# Sequence changes in a nanobody directed at a DM2 domain-containing protein

The target was a DM2 domain-containing protein, and the binder was a nanobody. Both are numbered sequentially along the chains shown.

Target sequence: MKPLPVSPALKKFVGAPEVSRPEAVKKIWDHIKSNNLQNPANKREIRCDDKLKSIFDGKETVGMMEIAELKACGILDKENSHI

Starting nanobody: QVQLVESGGGPVEAGGSLRLSCAASGRTFDTYTFAWFRQAPGKEREFLSVLQWADGTASIADSVKGRFTMSRDPAKITVYLQMNGLKPEDTAVYYCAAVPGPNLDEDEMRELADDWGQGTQVTVSS

Computed backbone of the complex, before any changes:
């Protein structure tokens, strides 16, 4: 997978100006698991801390599918750059 | 909508081999974990293997280690289960599952999987 430019928020989170989608999502999930951010009553729902809110437009919670799509953070591949 | 279609099952003699396929469509899967499970009549669904799509890293349950392997073909968006040395006790319906997220383990796949295929029947005669 080809690294792509990233949003300022994602750049701060991953520590690099470019990252592939799989690598970015992996780092987000590593953070989620390390900080126990999954809702224990519904583990498909993630309770955002301040770092994740920066990536996900201030949302209090995000779903697993929203993370997998990672569309609004400035990472684009050709399949996910379309409207 | 995620769609998973298992194939490659059928009757096989003990000691034989089969290669199961699970063709995936409907989404980009680069951040997904895939798994194979099986279910014999009257038994609980048994975990067999898990694969991280992004790099193809897989692990196999101890019960079938050395006989079964899991792999993928990125061009066909397909995961495989190669089954060698088949035994009558391997008779079951085999299912694939896909969950958004990398590096999910057996417990996570079992708990979080919503997208299952229809299954493919494997019948091993003695």

The structures and binding outcomes described here were all computed, the outcomes being estimated from predicted interfaces, and none has been measured.

**Round 1.** The swaps P100F and L112I, both in CDR3, were made together in the starting design, the first incumbent. The pair was predicted to diminish binding by a large margin, and the incumbent was kept. In the incumbent, the binder's P100 lay against the target's M64, while L112 touched K43 and M64 and its backbone hydrogen-bonded to R44. Neither new side chain could be placed with confidence. Phenylalanine is much bulkier than proline and may have disturbed this contact, but the round cannot separate the two swaps.

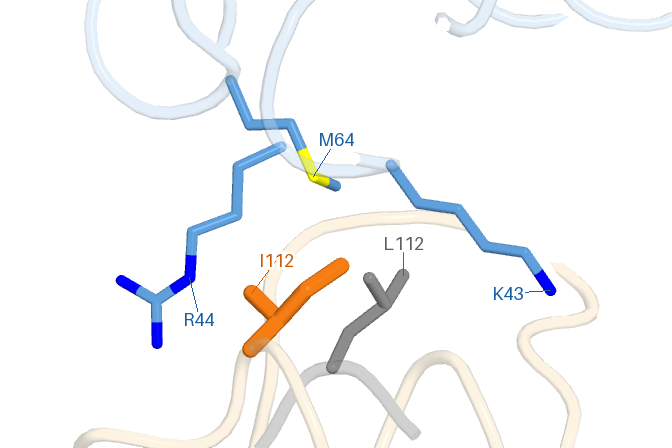
Close-up of L112I near the target's K43, R44 and M64, with the old side chain in gray, the new one in orange and the target's residues in blue. Only one of the repeated predictions is pictured each time, with dashes for its possible hydrogen bonds; a bond that most other predictions lack is treated as absent in the text.

**Round 2.** R27M, in CDR1, was tested alone against the same incumbent. Predicted binding was essentially unchanged, so R27 stayed. The arginine had rested on the target's M65 and formed a salt bridge with E69; the methionine kept the first contact and gave up the second. The modelled salt bridge therefore seems to have added little overall, perhaps because an uncharged, flexible side chain suits M65 equally well.

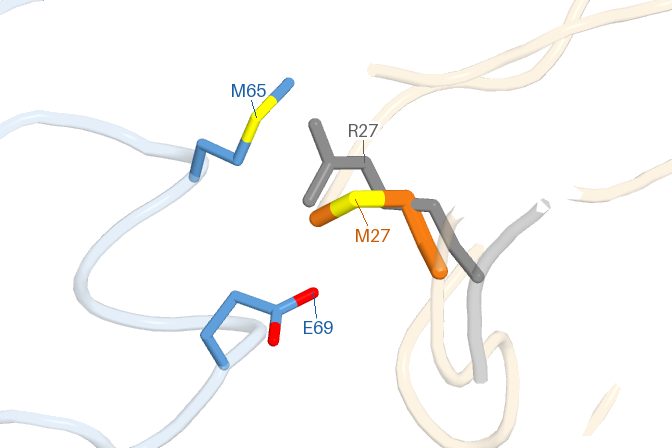
Close-up of R27M beside the target's M65 and E69.

**Round 3.** The next swap was T31L, also in CDR1. Predicted affinity was lower, and the incumbent stood. T31 had sat against the target's V25, whereas the position of L31 was too uncertain to assign contacts. Leucine is nonpolar, as V25 is, so the likelier difficulty is its size: the longer side chain may not have fitted the space that threonine occupied.

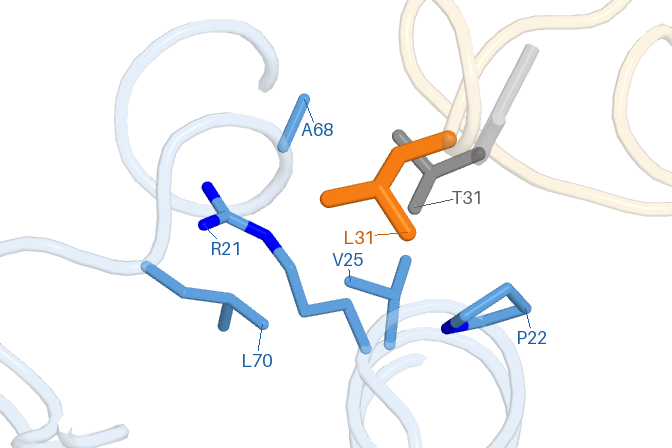
Close-up of T31L with the target's R21, P22, V25, A68 and L70.

**Round 4.** Three swaps were combined: R27Y and Y32R in CDR1, and E108G in CDR3. The triple variant was inferior by the score and was not carried forward. Y27 lost the salt bridge to the target's E69 but touched R21 and E69, with a backbone hydrogen bond to R21. R32, like the tyrosine before it, made only slight contact with M65. G108 had no side chain with which to replace the salt bridge between E108 and the target's K33, and P102 lost its contacts with V25 and K26. The missing negative charge opposite K33 is a plausible cause, though the combination does not prove it.

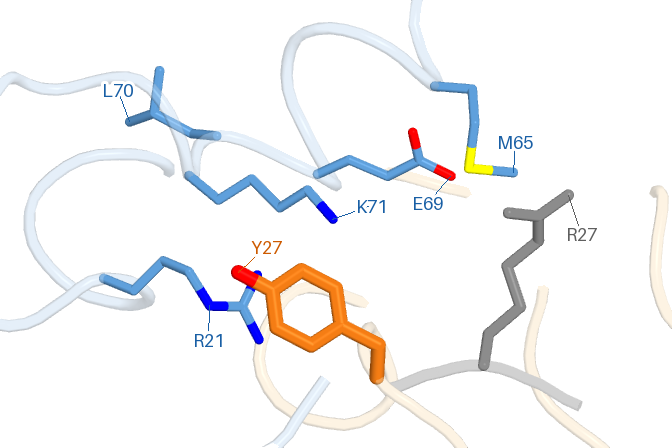
Close-up of R27Y with the target's R21, M65, E69, L70 and K71.

**Round 5.** Y32V was then tried by itself in CDR1. It brought a large predicted loss, and Y32 was retained. The tyrosine had only grazed the target's M65 and A68, and the valine had no reliable placement. Such slight contacts do not account for so large a drop. Tyrosine's large aromatic ring may instead have helped to hold CDR1 in shape, but that is conjecture.

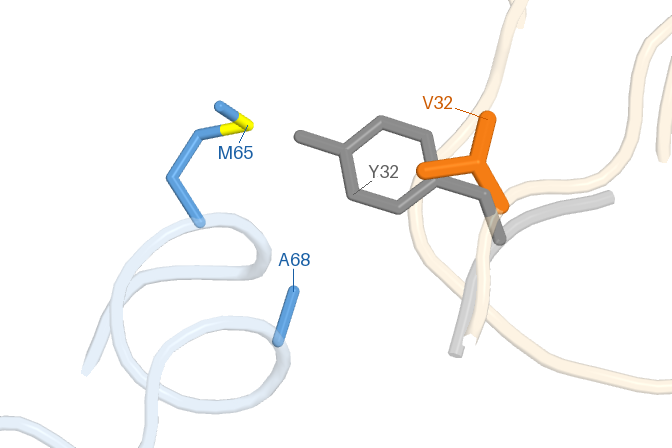
Close-up of Y32V near the target's M65 and A68.

**Round 6.** N103G removed a side chain from CDR3. The score barely distinguished the variant from the incumbent, which remained in place. N103 had lightly touched the target's K26 and K33, and G103 still brushed K33. With so little contact to lose, the neutral result is unsurprising.

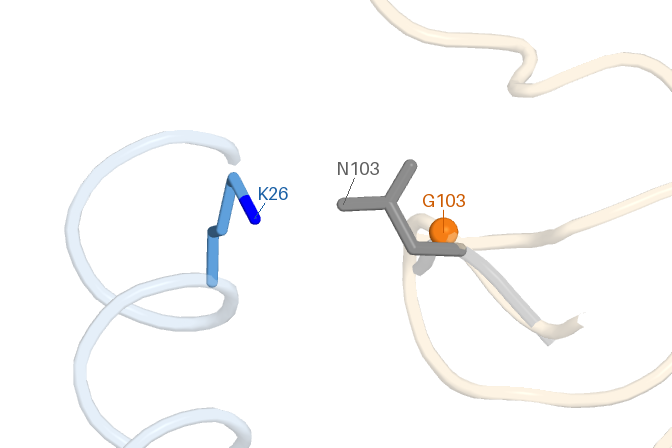
Close-up of N103G near the target's K26.

**Round 7.** The same position received a negative charge in N103E. Predicted binding was again about level, and N103 was kept. E103 lay more firmly against the target's K26 than the asparagine had, but no salt bridge was modelled. Opposite charges near one another were apparently not enough here to produce a predicted gain.

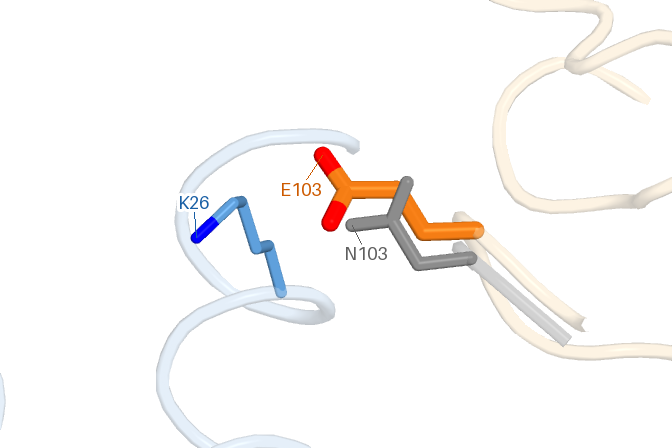
Close-up of N103E near the target's K26.

**Round 8.** L112E placed a charged side chain in CDR3. Predicted binding was weaker, so L112 stayed. E112 still touched the target's K43, and its backbone kept the hydrogen bond to R44, but contact with M64 disappeared. Nearby, the binder's E111 no longer rested on K43, while N103 gained a hydrogen bond to the target's D30. A charged group is a poor partner for the nonpolar M64, which may explain the loss.

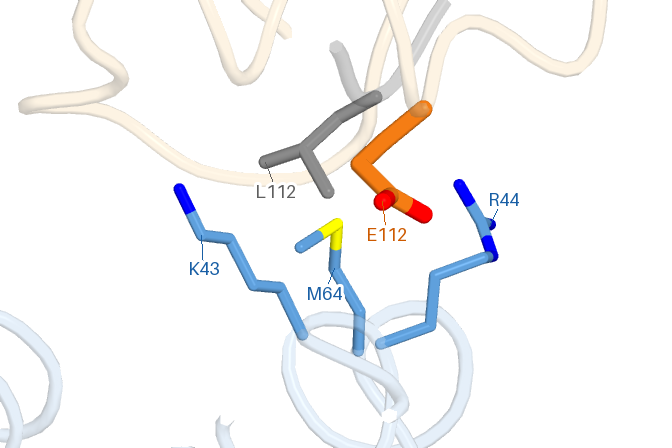
Close-up of L112E with the target's K43, R44 and M64.

**Round 9.** R27I and T31I in CDR1 were joined by A54L in CDR2. Together they were predicted to diminish binding, and none was carried forward. The incumbent's R27 had met the target's M65 and E69, T31 had met V25, and A54 had met P22. None of the three replacements had a dependable position. All are nonpolar, and those at 31 and 54 are larger than the originals, so crowding is possible; the round does not show which swap was responsible.

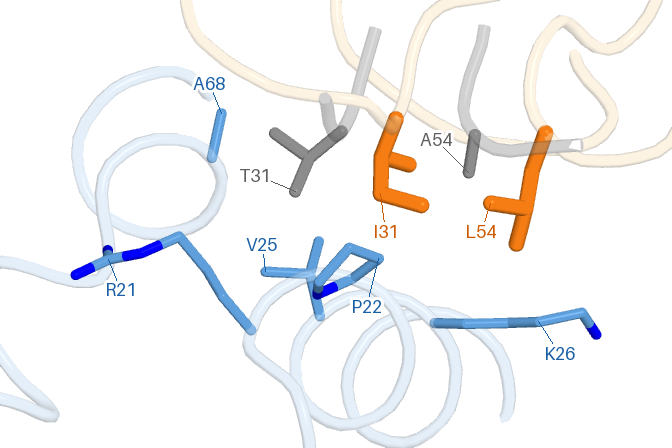
Close-up of T31I and A54L with the target's R21, P22, V25, K26 and A68.

**Round 10.** T31V in CDR1 was paired with D114E in CDR3. The pair was superior by the score, and both swaps entered a new incumbent. V31 touched the target's R21, P22, V25 and A68, where T31 had reached only V25. E114 formed a salt bridge with R44, which D114 had merely brushed. T28 and V99 also gained contacts, with A68 and E69 and with M64 respectively. Valine offers a compact nonpolar surface and glutamate a longer acidic arm, so either could have helped; this round alone could not divide the credit.

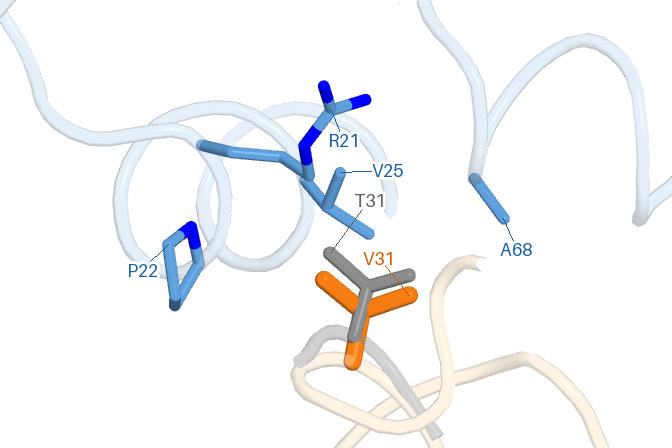
Close-up of T31V with the target's R21, P22, V25 and A68.

**Round 11.** T28S, in CDR1, was tested against this new incumbent. Predicted affinity was virtually the same, and T28 was retained. T28 had touched the target's A68 and E69; S28 kept only the contact with A68. The two side chains differ by a single methyl group, and its contact with E69 seems to have mattered little.

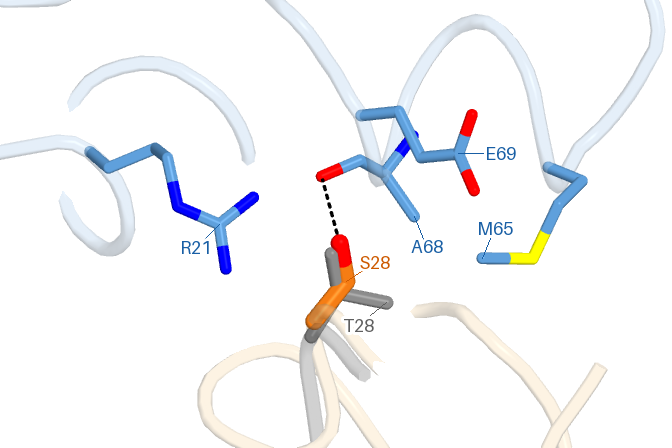
Close-up of T28S with the target's R21, M65, A68 and E69.

**Round 12.** R27Y returned, this time with A54I in CDR2. The pair left predicted binding roughly where it was, and neither swap was adopted. R27 had formed a salt bridge with the target's E69 while lying near the like-charged K71; Y27 only skimmed R21 and E69. I54 made fuller contact with P22 and K26 than A54 had. The lost charge pairing and the added nonpolar contact may have offset each other, or each may have counted for little.

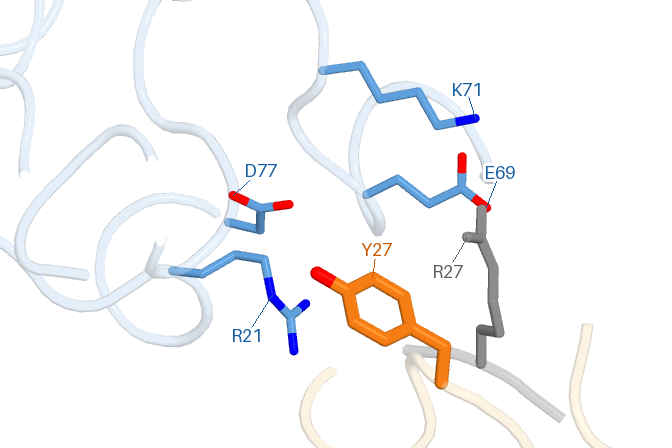
Close-up of R27Y with the target's R21, E69, K71 and D77.

**Round 13.** T28S was combined with E114D, which restored the original aspartate in CDR3. No clear predicted change followed, and the incumbent kept T28 and E114. S28 again touched the target's A68 but not E69, and D114 lost the salt bridge to R44, leaving only slight contact. Since T28S had been neutral alone, the salt bridge from E114 probably contributed little. That shifts more of the likely credit for the gain in round 10 to T31V, without settling the matter.

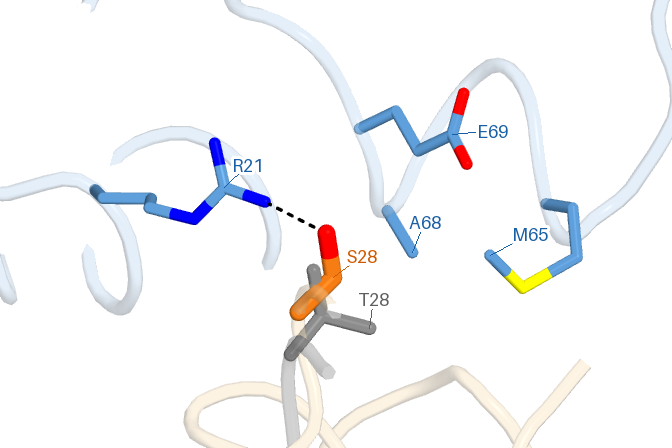
Close-up of T28S with the target's R21, M65, A68 and E69.

**Round 14.** G101A added one methyl group to CDR3. It was predicted to boost binding, and A101 joined V31 and E114 in the incumbent. G101 had scarcely met the target's W29, whereas A101 rested against it. A small nonpolar group beside a large aromatic ring is a reasonable explanation, and because the swap was made alone, the predicted gain belongs to it.

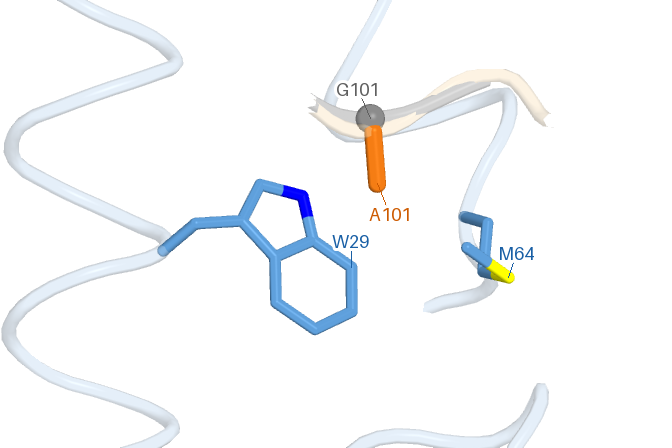
Close-up of G101A with the target's W29 and M64.

**Round 15.** F29A cut back a large aromatic side chain in CDR1. The variant matched the incumbent closely by the score, and F29 stayed. Neither residue made a lasting contact with the target, which is consistent with the flat result.

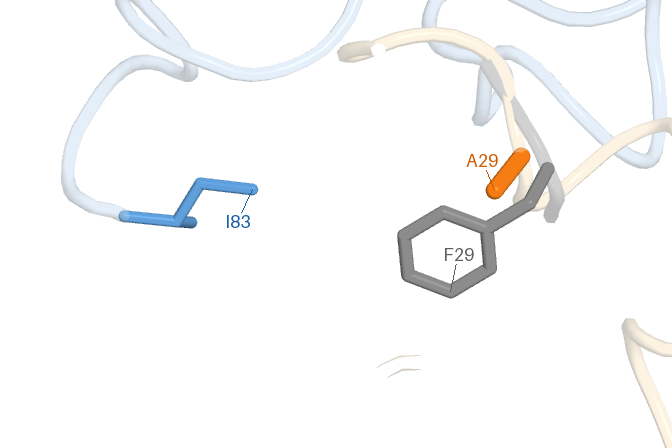
Close-up of F29A with the target's I83.

**Round 16.** Q52N in CDR2 was combined with L104V and L112V in CDR3. Predicted binding was stronger, and all three swaps were carried forward. Position 52 had no steady contact before or after, and V104 lost a faint touch on the target's K33. V112 kept its contacts with K43, R44 and M64 and its backbone hydrogen bond to R44. Elsewhere, E108 gained a hydrogen bond to Q38, while P102 lost its contact with K26. The added hydrogen bond may have helped, but the contacts do not show which swap mattered.

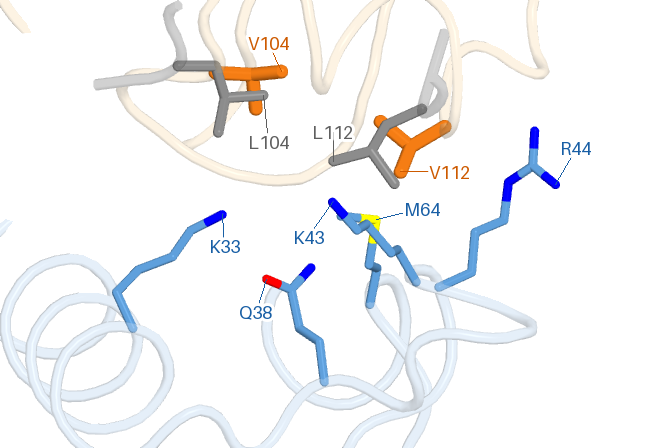
Close-up of L112V and L104V with the target's K33, Q38, K43, R44 and M64.

The variant from round 16 was the best overall. It carried T31V, D114E, G101A, Q52N, L104V and L112V, and was predicted to bind far more strongly than the starting design, although its modelled interface was only moderately certain.

Final nanobody: QVQLVESGGGPVEAGGSLRLSCAASGRTFDVYTFAWFRQAPGKEREFLSVLNWADGTASIADSVKGRFTMSRDPAKITVYLQMNGLKPEDTAVYYCAAVPAPNVDEDEMREVAEDWGQGTQVTVSS

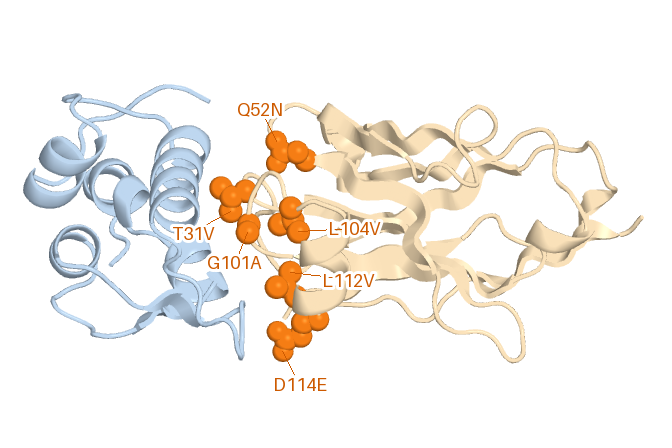
The whole final complex, with the target in pale blue, the binder in pale orange and the side chains that differ from the start shown as orange spheres.

**What this target wants from a binder.** The predictions favor a compact nonpolar side chain at position 31, facing the target's V25 and A68. Valine appeared in a pair that gained, leucine alone lost, and isoleucine was part of a losing trio. At 101, alanine is favored over glycine for its contact with W29. Position 112 should remain nonpolar beside M64: glutamate lost, and valine was accepted within a winning trio, while the poor result with isoleucine was confounded by P100F. Y32 is best left alone, since valine there was costly for reasons the contacts do not reveal.

Acidic side chains suit the target's basic patch, with E108 facing K33 and E111 facing K43. Removing E108 coincided with a loss, but never in isolation, and E111 was not tested. Glutamate at 114 can pair with R44, though this seems optional. D30 of the binder, paired with the target's R21, was also untested. Positions 27, 28, 29 and 103 tolerated at least some changes, so they offer more freedom than predicted gain. The main things to avoid are bulk at 31, charge at 112 and the loss of Y32.